Minibinder edits against a putative nucleic acid-binding protein from Nocardiopsis

A valine in a loop of the target, a putative nucleic acid-binding protein from Nocardiopsis, offered a binder both a backbone to pair with and a hydrophobic side chain to cover. The structures and outcomes described here were computed rather than measured, and real binding may differ.

Target sequence: MRAAWIRTVPTDSLEFLHAFGVWSTRMSLKDDHNIGETMLCAYAELQGGTLVMDDRDARKTAERYGLPVCGTMRLVADACSRGDYTLAGASTLADTLRESGMRLPFAKGGFETWARAKKLLG

Starting minibinder, 63 residues: MSREERRRRLRAFLRFVAEIARASPGSAYIVKLDDAPVFVSPDGEPYLLTDDDDVLDVLEEAS

Structure prediction before any mutation:
């Protein structure tokens, strides 16, 4: 087992269990659908870092309660806009993720068109 | 989806997040890999925050 060197809040800690309970209420957790997102928010509150989540309701809840969050394709587009990643590389990555089963809001080869339509590359 | 296809998808995503973290010094990310929380440090190093052997294999190959 490899553990993170920044392991200040394991999942069985009292701090994590309390944070998870708070976020369960915030997420209106009624089944297992958003349990992973609830865990991510609890960890982000305690550990820090920007959340990367694609579930729209979970992202809105995280934003409402003050956590930094972005979606996967928004992260890719923002990196391109900053010059940290090429459009060609981003398009290849998006196509690879789709071929691996990720649902994306654009067709094969459509990353750049989608990103420009959303005004993310400007 | 086969276990190998799943691992390939997870590795591709993790490598991308690591590249972005390194490109934006001081940035760190928390992502979900098959329901497991993973912290990606500003140096692009991934750390599994819970025990999950399948995710641990992905992290070890990406590091």

That valine was V52. The binder's first strand made backbone hydrogen bonds to it and to target T50, while the first helix laid F13, F16 and I20 on a surface including target L75, L93 and L97. The second strand lay against target Y43 and Q47. Each design was made from the best so far, called the baseline, and compared with it.

The first design combined A28S, P37L and Y47H and outperformed the start in silico by a wide margin. On the second strand, proline had touched target Y43, whereas leucine reached target G36, M39 and L40, plausibly covering more hydrophobic surface. Loop residue 28 kept its backbone bond to target T50, and third-strand residue 47 gave up target W5. No edit was tested alone, and all three entered the baseline.

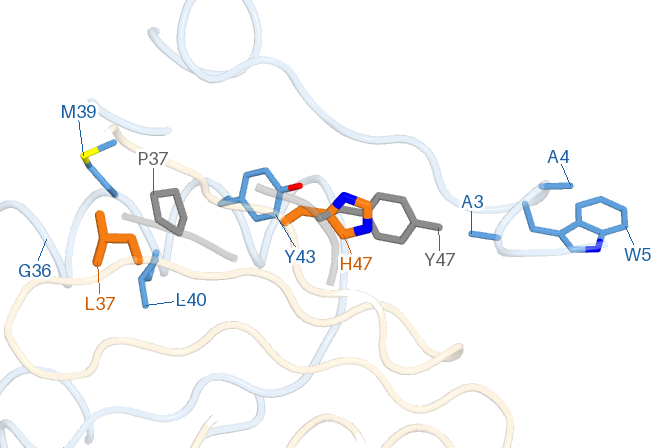
P37L and Y47H near target W5, M39, L40 and Y43, with old side chains gray, new ones orange and target residues blue. Here and below, any dashes link polar atoms that lie close in one sampled model; the text follows the consensus of the predictions, so the two can differ.

With A12L, F13Q and F39Y, the design was far inferior by the score. In the first helix, L12 gained target T96 and S100, but glutamine lost the hold F13 had on target V52, T72 and L97, a patch probably ill suited to a polar amide. On the second strand, Y39 kept target Y43 and lost Q47.

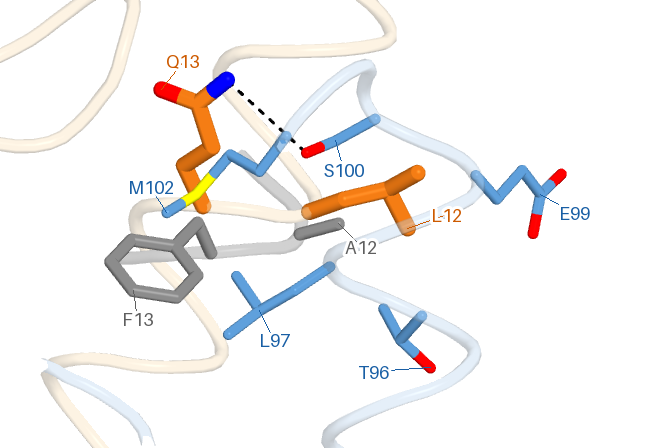
F13Q and A12L near target T96, L97 and S100, with the old binder laid onto the new pose.

E5Q, S28A and V31M together underperformed heavily in silico. Helix residue 5 traded contact with target S100 for a hydrogen bond to the backbone of target E99. A28 and M31 kept their predecessors' partners, although binder F13 lost target V52. These modest changes did not clearly explain so large a drop.

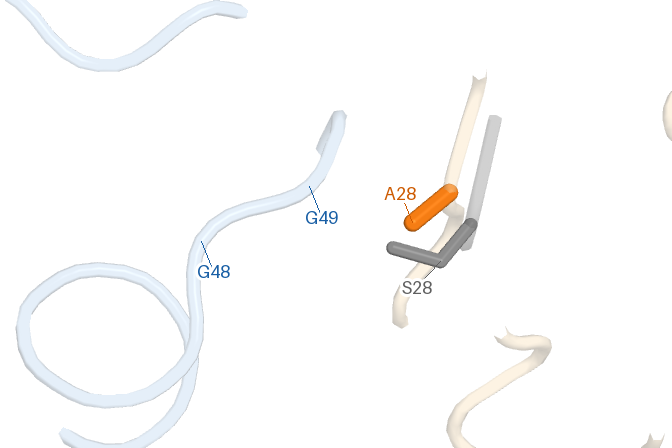
S28A beside target G48 and G49.

A design carrying I30P and K32L was much inferior by the score, and its position on the target was uncertain. In the baseline's first strand, I30 had rested among target L40, Y43, A44 and L51, and K32 had formed a salt bridge with target E37. Losing that charge pair was a possible cause, but the two edits were not separated.

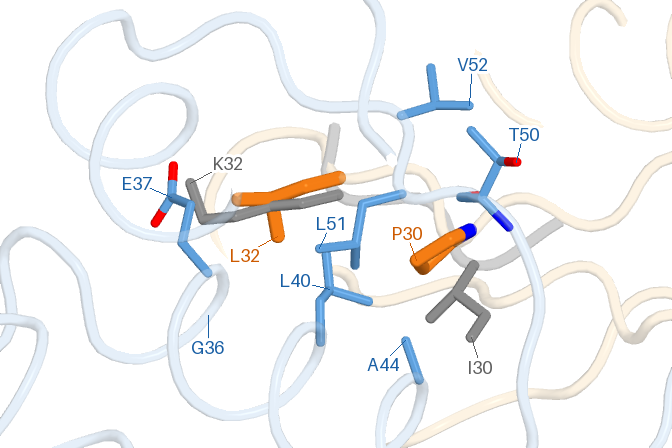
I30P and K32L with target E37, L40, A44 and V52.

Y29F, K32P and D43G also underperformed by a wide margin in silico. First-strand F29 kept the tyrosine's contacts with target T50, V52 and L75, and loop residue 43 had no stable partner in either form. Proline at 32, which lacks both a charge and a backbone NH, lost the salt bridge to target E37 and the hydrogen bond to target V52. That may be why the binder shifted.

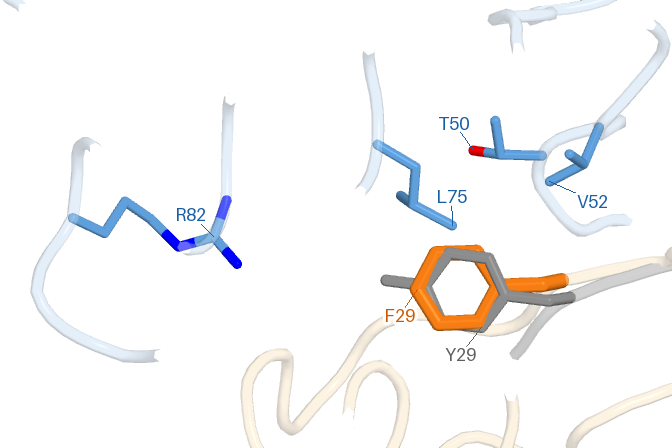
Y29F against target T50, V52 and L75.

The pairing of V31S with E45K proved far inferior by the score, yielding no reliable complex. V31 had lain against target V52, while third-strand E45 had no lasting contact. Serine probably made a poor partner for the target's valine, though the charge reversal could also have mattered.

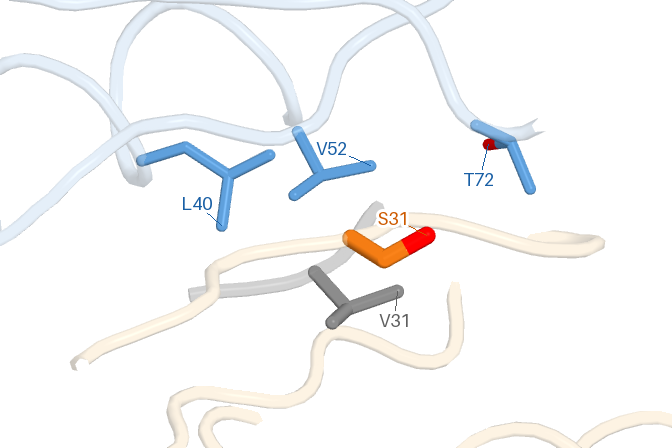
V31S near target L40, V52 and T72.

L33I and T50L left the design about level with the baseline in silico, and neither was kept. First-strand residue 33 lost target M102, while loop residue 50 touched target M39 as either threonine or leucine. Both positions seemed to tolerate these aliphatic replacements.

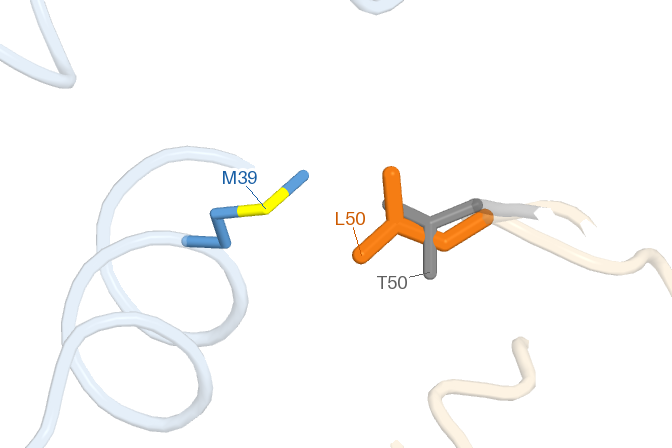
T50L beside target M39.

The design with R9E, I20K and S28Y greatly underperformed in silico and could not be placed with confidence. In the first helix, R9 had hydrogen-bonded to target S100 and G101, and I20 had covered target L75, A79 and Y85. A lysine on that hydrophobic patch was a plausible liability, as were an acid at 9 and a bulky ring at 28.

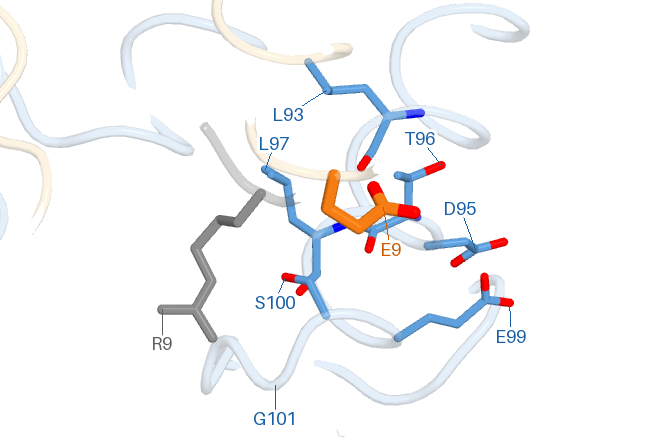
R9E near target E99, S100 and G101, with the variant laid onto the earlier design's pose.

R9A with I30P was superior by the score, and both edits joined the baseline. Alanine gave up the arginine's hydrogen bonds and only grazed target T96, L97 and S100, so those bonds appeared dispensable. Proline nestled against target L40, A44, G49, T50 and L51, keeping the backbone bond to V52 but not the one to T50. Binder F13 also gained target L93. Since proline was acceptable here, K32L became the likelier cause of the earlier setback with I30P.

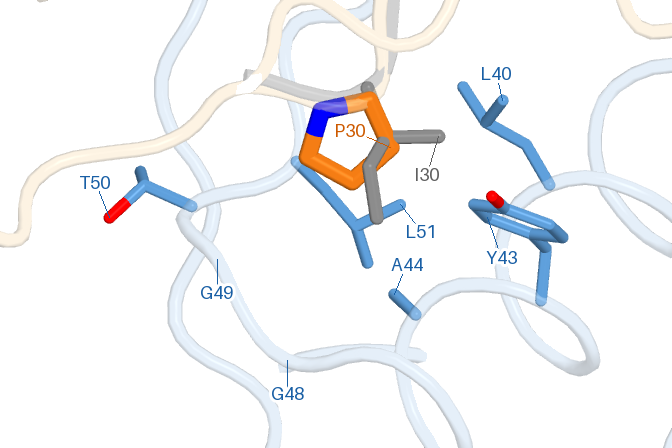
I30P among target L40, A44, G49, T50 and L51.

Against this baseline, K32M and L49N underperformed sharply in silico. Methionine kept the backbone bond to target V52 but could not form the salt bridge with target E37. Loop residue 49 left target Y43 for V9 and T11, and the binder moved, bringing its first helix against target W5. Either edit could have driven the rearrangement.

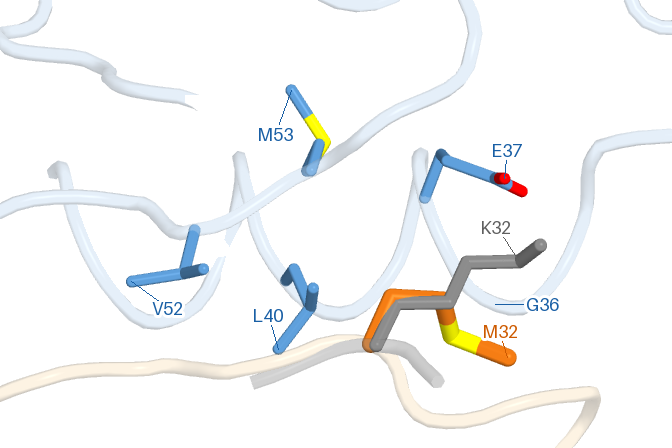
K32M near target G36, E37, L40 and V52.

A design bearing S28D, P30F and L37Q was far inferior by the score. F30 reached target Y43 and Q47 and restored the backbone bond to target T50, but binder F39 lost target Y43, perhaps crowded out by the new ring. Q37 lost target M39 and put a polar group on a hydrophobic surface. D28 kept its backbone bond.

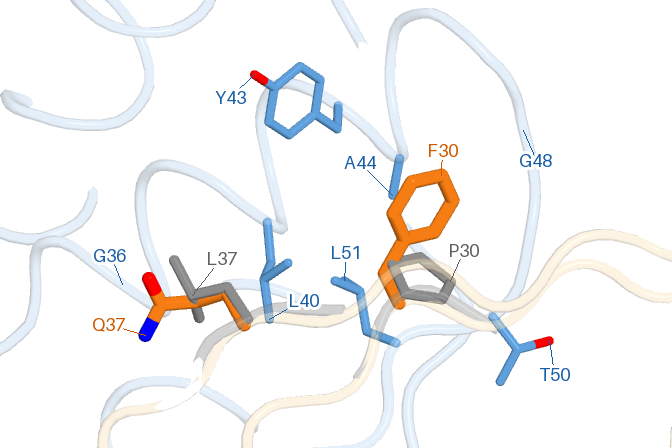
P30F and L37Q with target G36, L40, Y43 and A44.

P30I and S41D roughly matched the baseline in silico and were not adopted. Isoleucine regained target Y43 and the backbone bond to target T50, while second-strand residue 41 still only brushed target I6. Proline and isoleucine thus looked comparable at 30. This hinted that R9A had supplied the earlier gain, although the accompanying S41D left room for doubt.

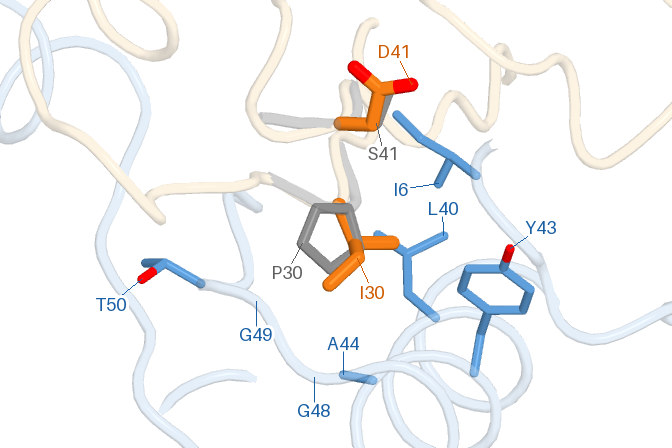
P30I and S41D near target I6, L40, Y43 and T50.

Combining S28M with F39L gave a design that strongly underperformed in silico. Methionine spread over target Y43, Q47, G48 and G49, while L39 kept target Y43 but lost T8 and Q47. Binder F13 also slipped from target V52 and L93. The added loop contacts apparently did not make up for these losses.

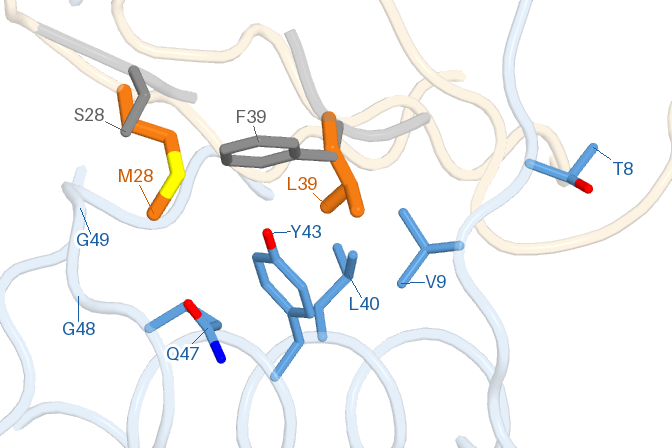
S28M and F39L with target T8, Y43, Q47 and G49.

P30L, K32L and L33I, all in the first strand, made the design much inferior by the score. L30 sat much as isoleucine had, and I33 lost target M102, as it had in a design that held level. Suspicion therefore fell on L32, which still touched target G36 and E37 but lacked both the salt bridge and the backbone bond to target V52.

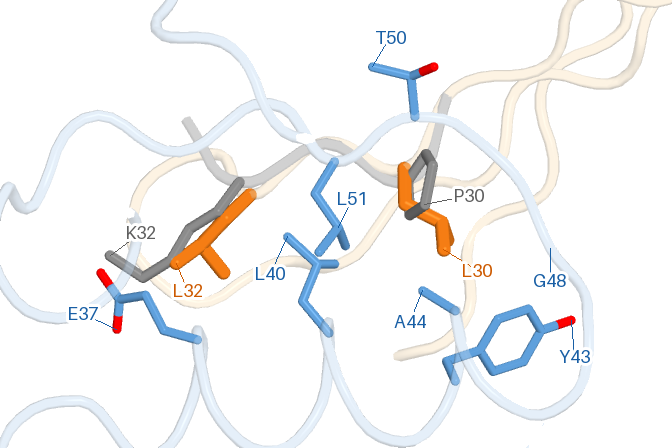
P30L and K32L near target E37, L40, Y43 and L51.

A12T, A23L and L33R underperformed severely in silico, with no dependable placement of the binder. In the first helix, A12 had sat just off target L93 and T96 and A23 against target D84, while L33 had met target M102. Added bulk or a charge beside the methionine might have interfered, but no contacts were available to tell.

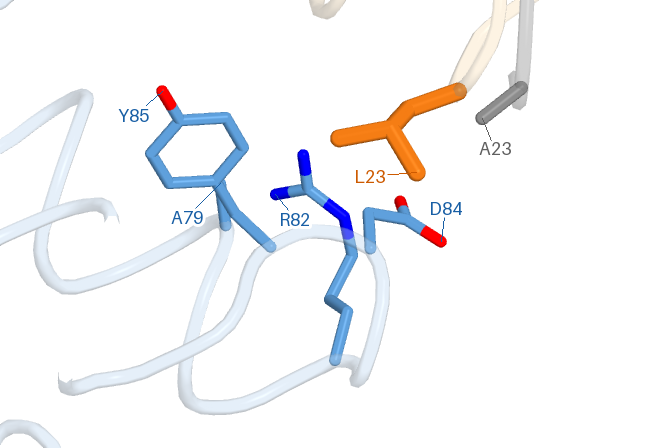
A23L near target R82, D84 and Y85, with the variant laid onto the earlier design's pose.

By the score, F13D with F16L was far inferior, and no trustworthy complex emerged. F13 had covered target V52, T72, L93 and L97, and F16 had covered target L75, V76, A79, Y85 and L93. Burying a carboxylate among such residues is generally costly, and the smaller leucine may have added to the loss.

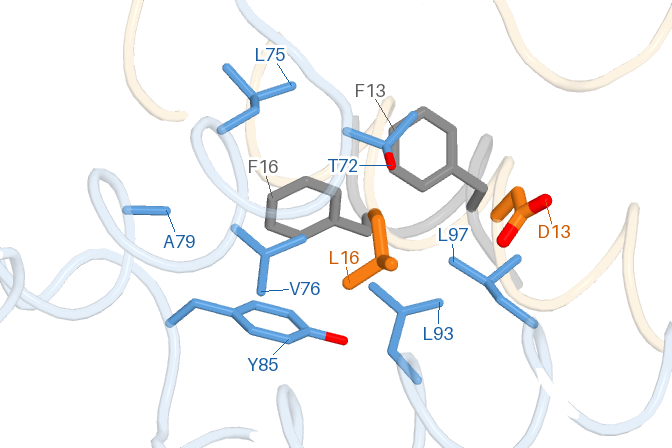
F13D and F16L near target T72, L75, L93 and L97, with the variant laid onto the earlier design's pose.

The design containing F13H and S24A likewise underperformed greatly in silico and left the binder's position unresolved. Loop residue S24 had made only marginal contact with target D84, so F13H was the likelier cause. Histidine retains a ring but is smaller and more polar, suggesting that the patch called for hydrophobic bulk.

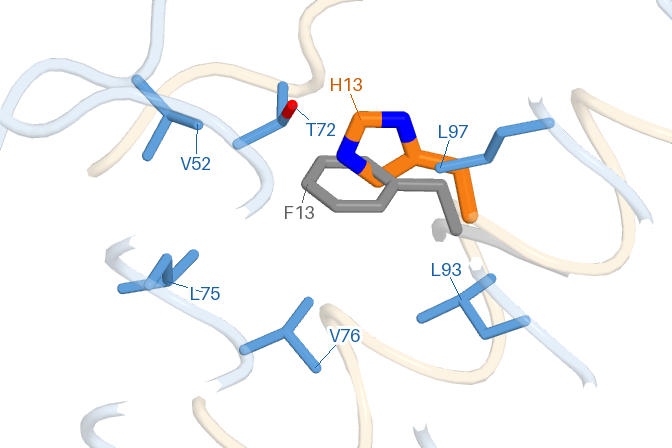
F13H near target V52, T72, L93 and L97, with the variant laid onto the earlier design's pose.

S28T and L33Y came out far inferior by the score. Threonine added contact with target G49, and tyrosine kept target M102 while reaching L97 and hydrogen-bonding to S100. The binder shifted, however, and its F13 lost target V52 and L93. The larger ring at 33 may have competed with the first helix for room.

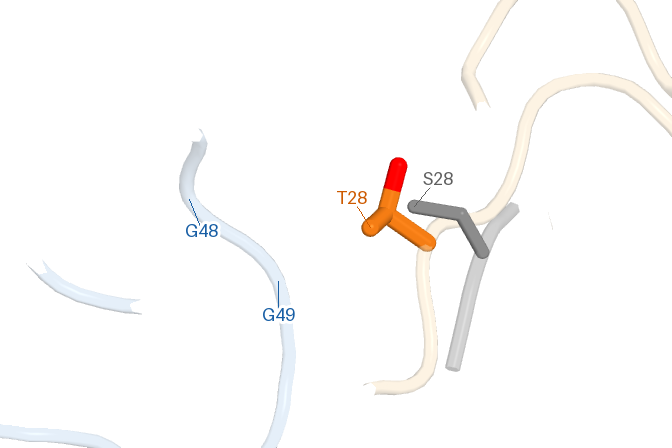
S28T beside target G48 and G49.

F16L with A23R underperformed the baseline in silico. Leucine held target V76, Y85 and L93 but lost L75 and A79, and neighbouring binder F13 lost target V52 and L97. R23 touched target D84, as alanine had, without forming a salt bridge. Poorer filling of the hydrophobic surface was a reasonable explanation, though F16L was not tested alone.

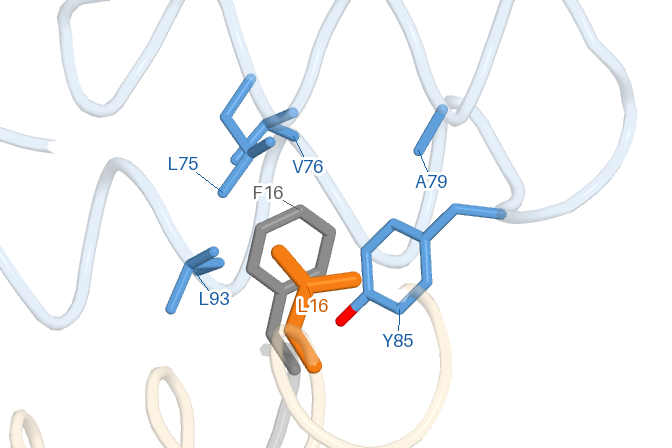
F16L among target L75, V76, A79, Y85 and L93.

The best design overall carried R9A, A28S, I30P, P37L and Y47H. It far outperformed the start in silico, and its interface was predicted with confidence.

Final sequence: MSREERRRALRAFLRFVAEIARASPGSSYPVKLDDALVFVSPDGEPHLLTDDDDVLDVLEEAS

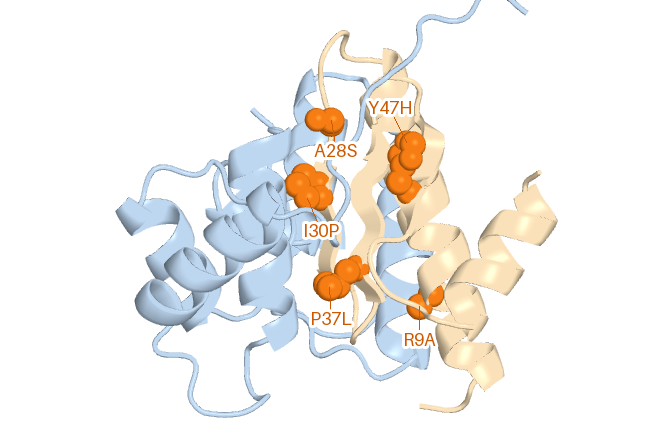
The whole final complex, with the target pale blue, the binder pale orange and side chains that differ from the start as orange spheres.

The predictions favored a binder with phenylalanines at 13 and 16, covering the target's hydrophobic surface from V52 and L97 to L75 and Y85, supported by isoleucine at 20 and accompanied by alanine at 9. They also favored a first strand paired with the backbone of target T50 and V52, with serine at 28, proline or isoleucine at 30, valine at 31 and lysine at 32 facing target E37. On the second strand, leucine at 37 and phenylalanine at 39 suited the target helix bearing M39, L40 and Y43.

Because edits came in groups, the cautions were inferences too. The predictions disfavored designs with polar side chains at binder positions 13, 20, 31 or 37, smaller ones at 16 or 39, larger ones at 28 or 33, or any tested replacement of K32. New contacts around the edges did not appear to compensate for loosening the helix phenylalanines or the paired strand.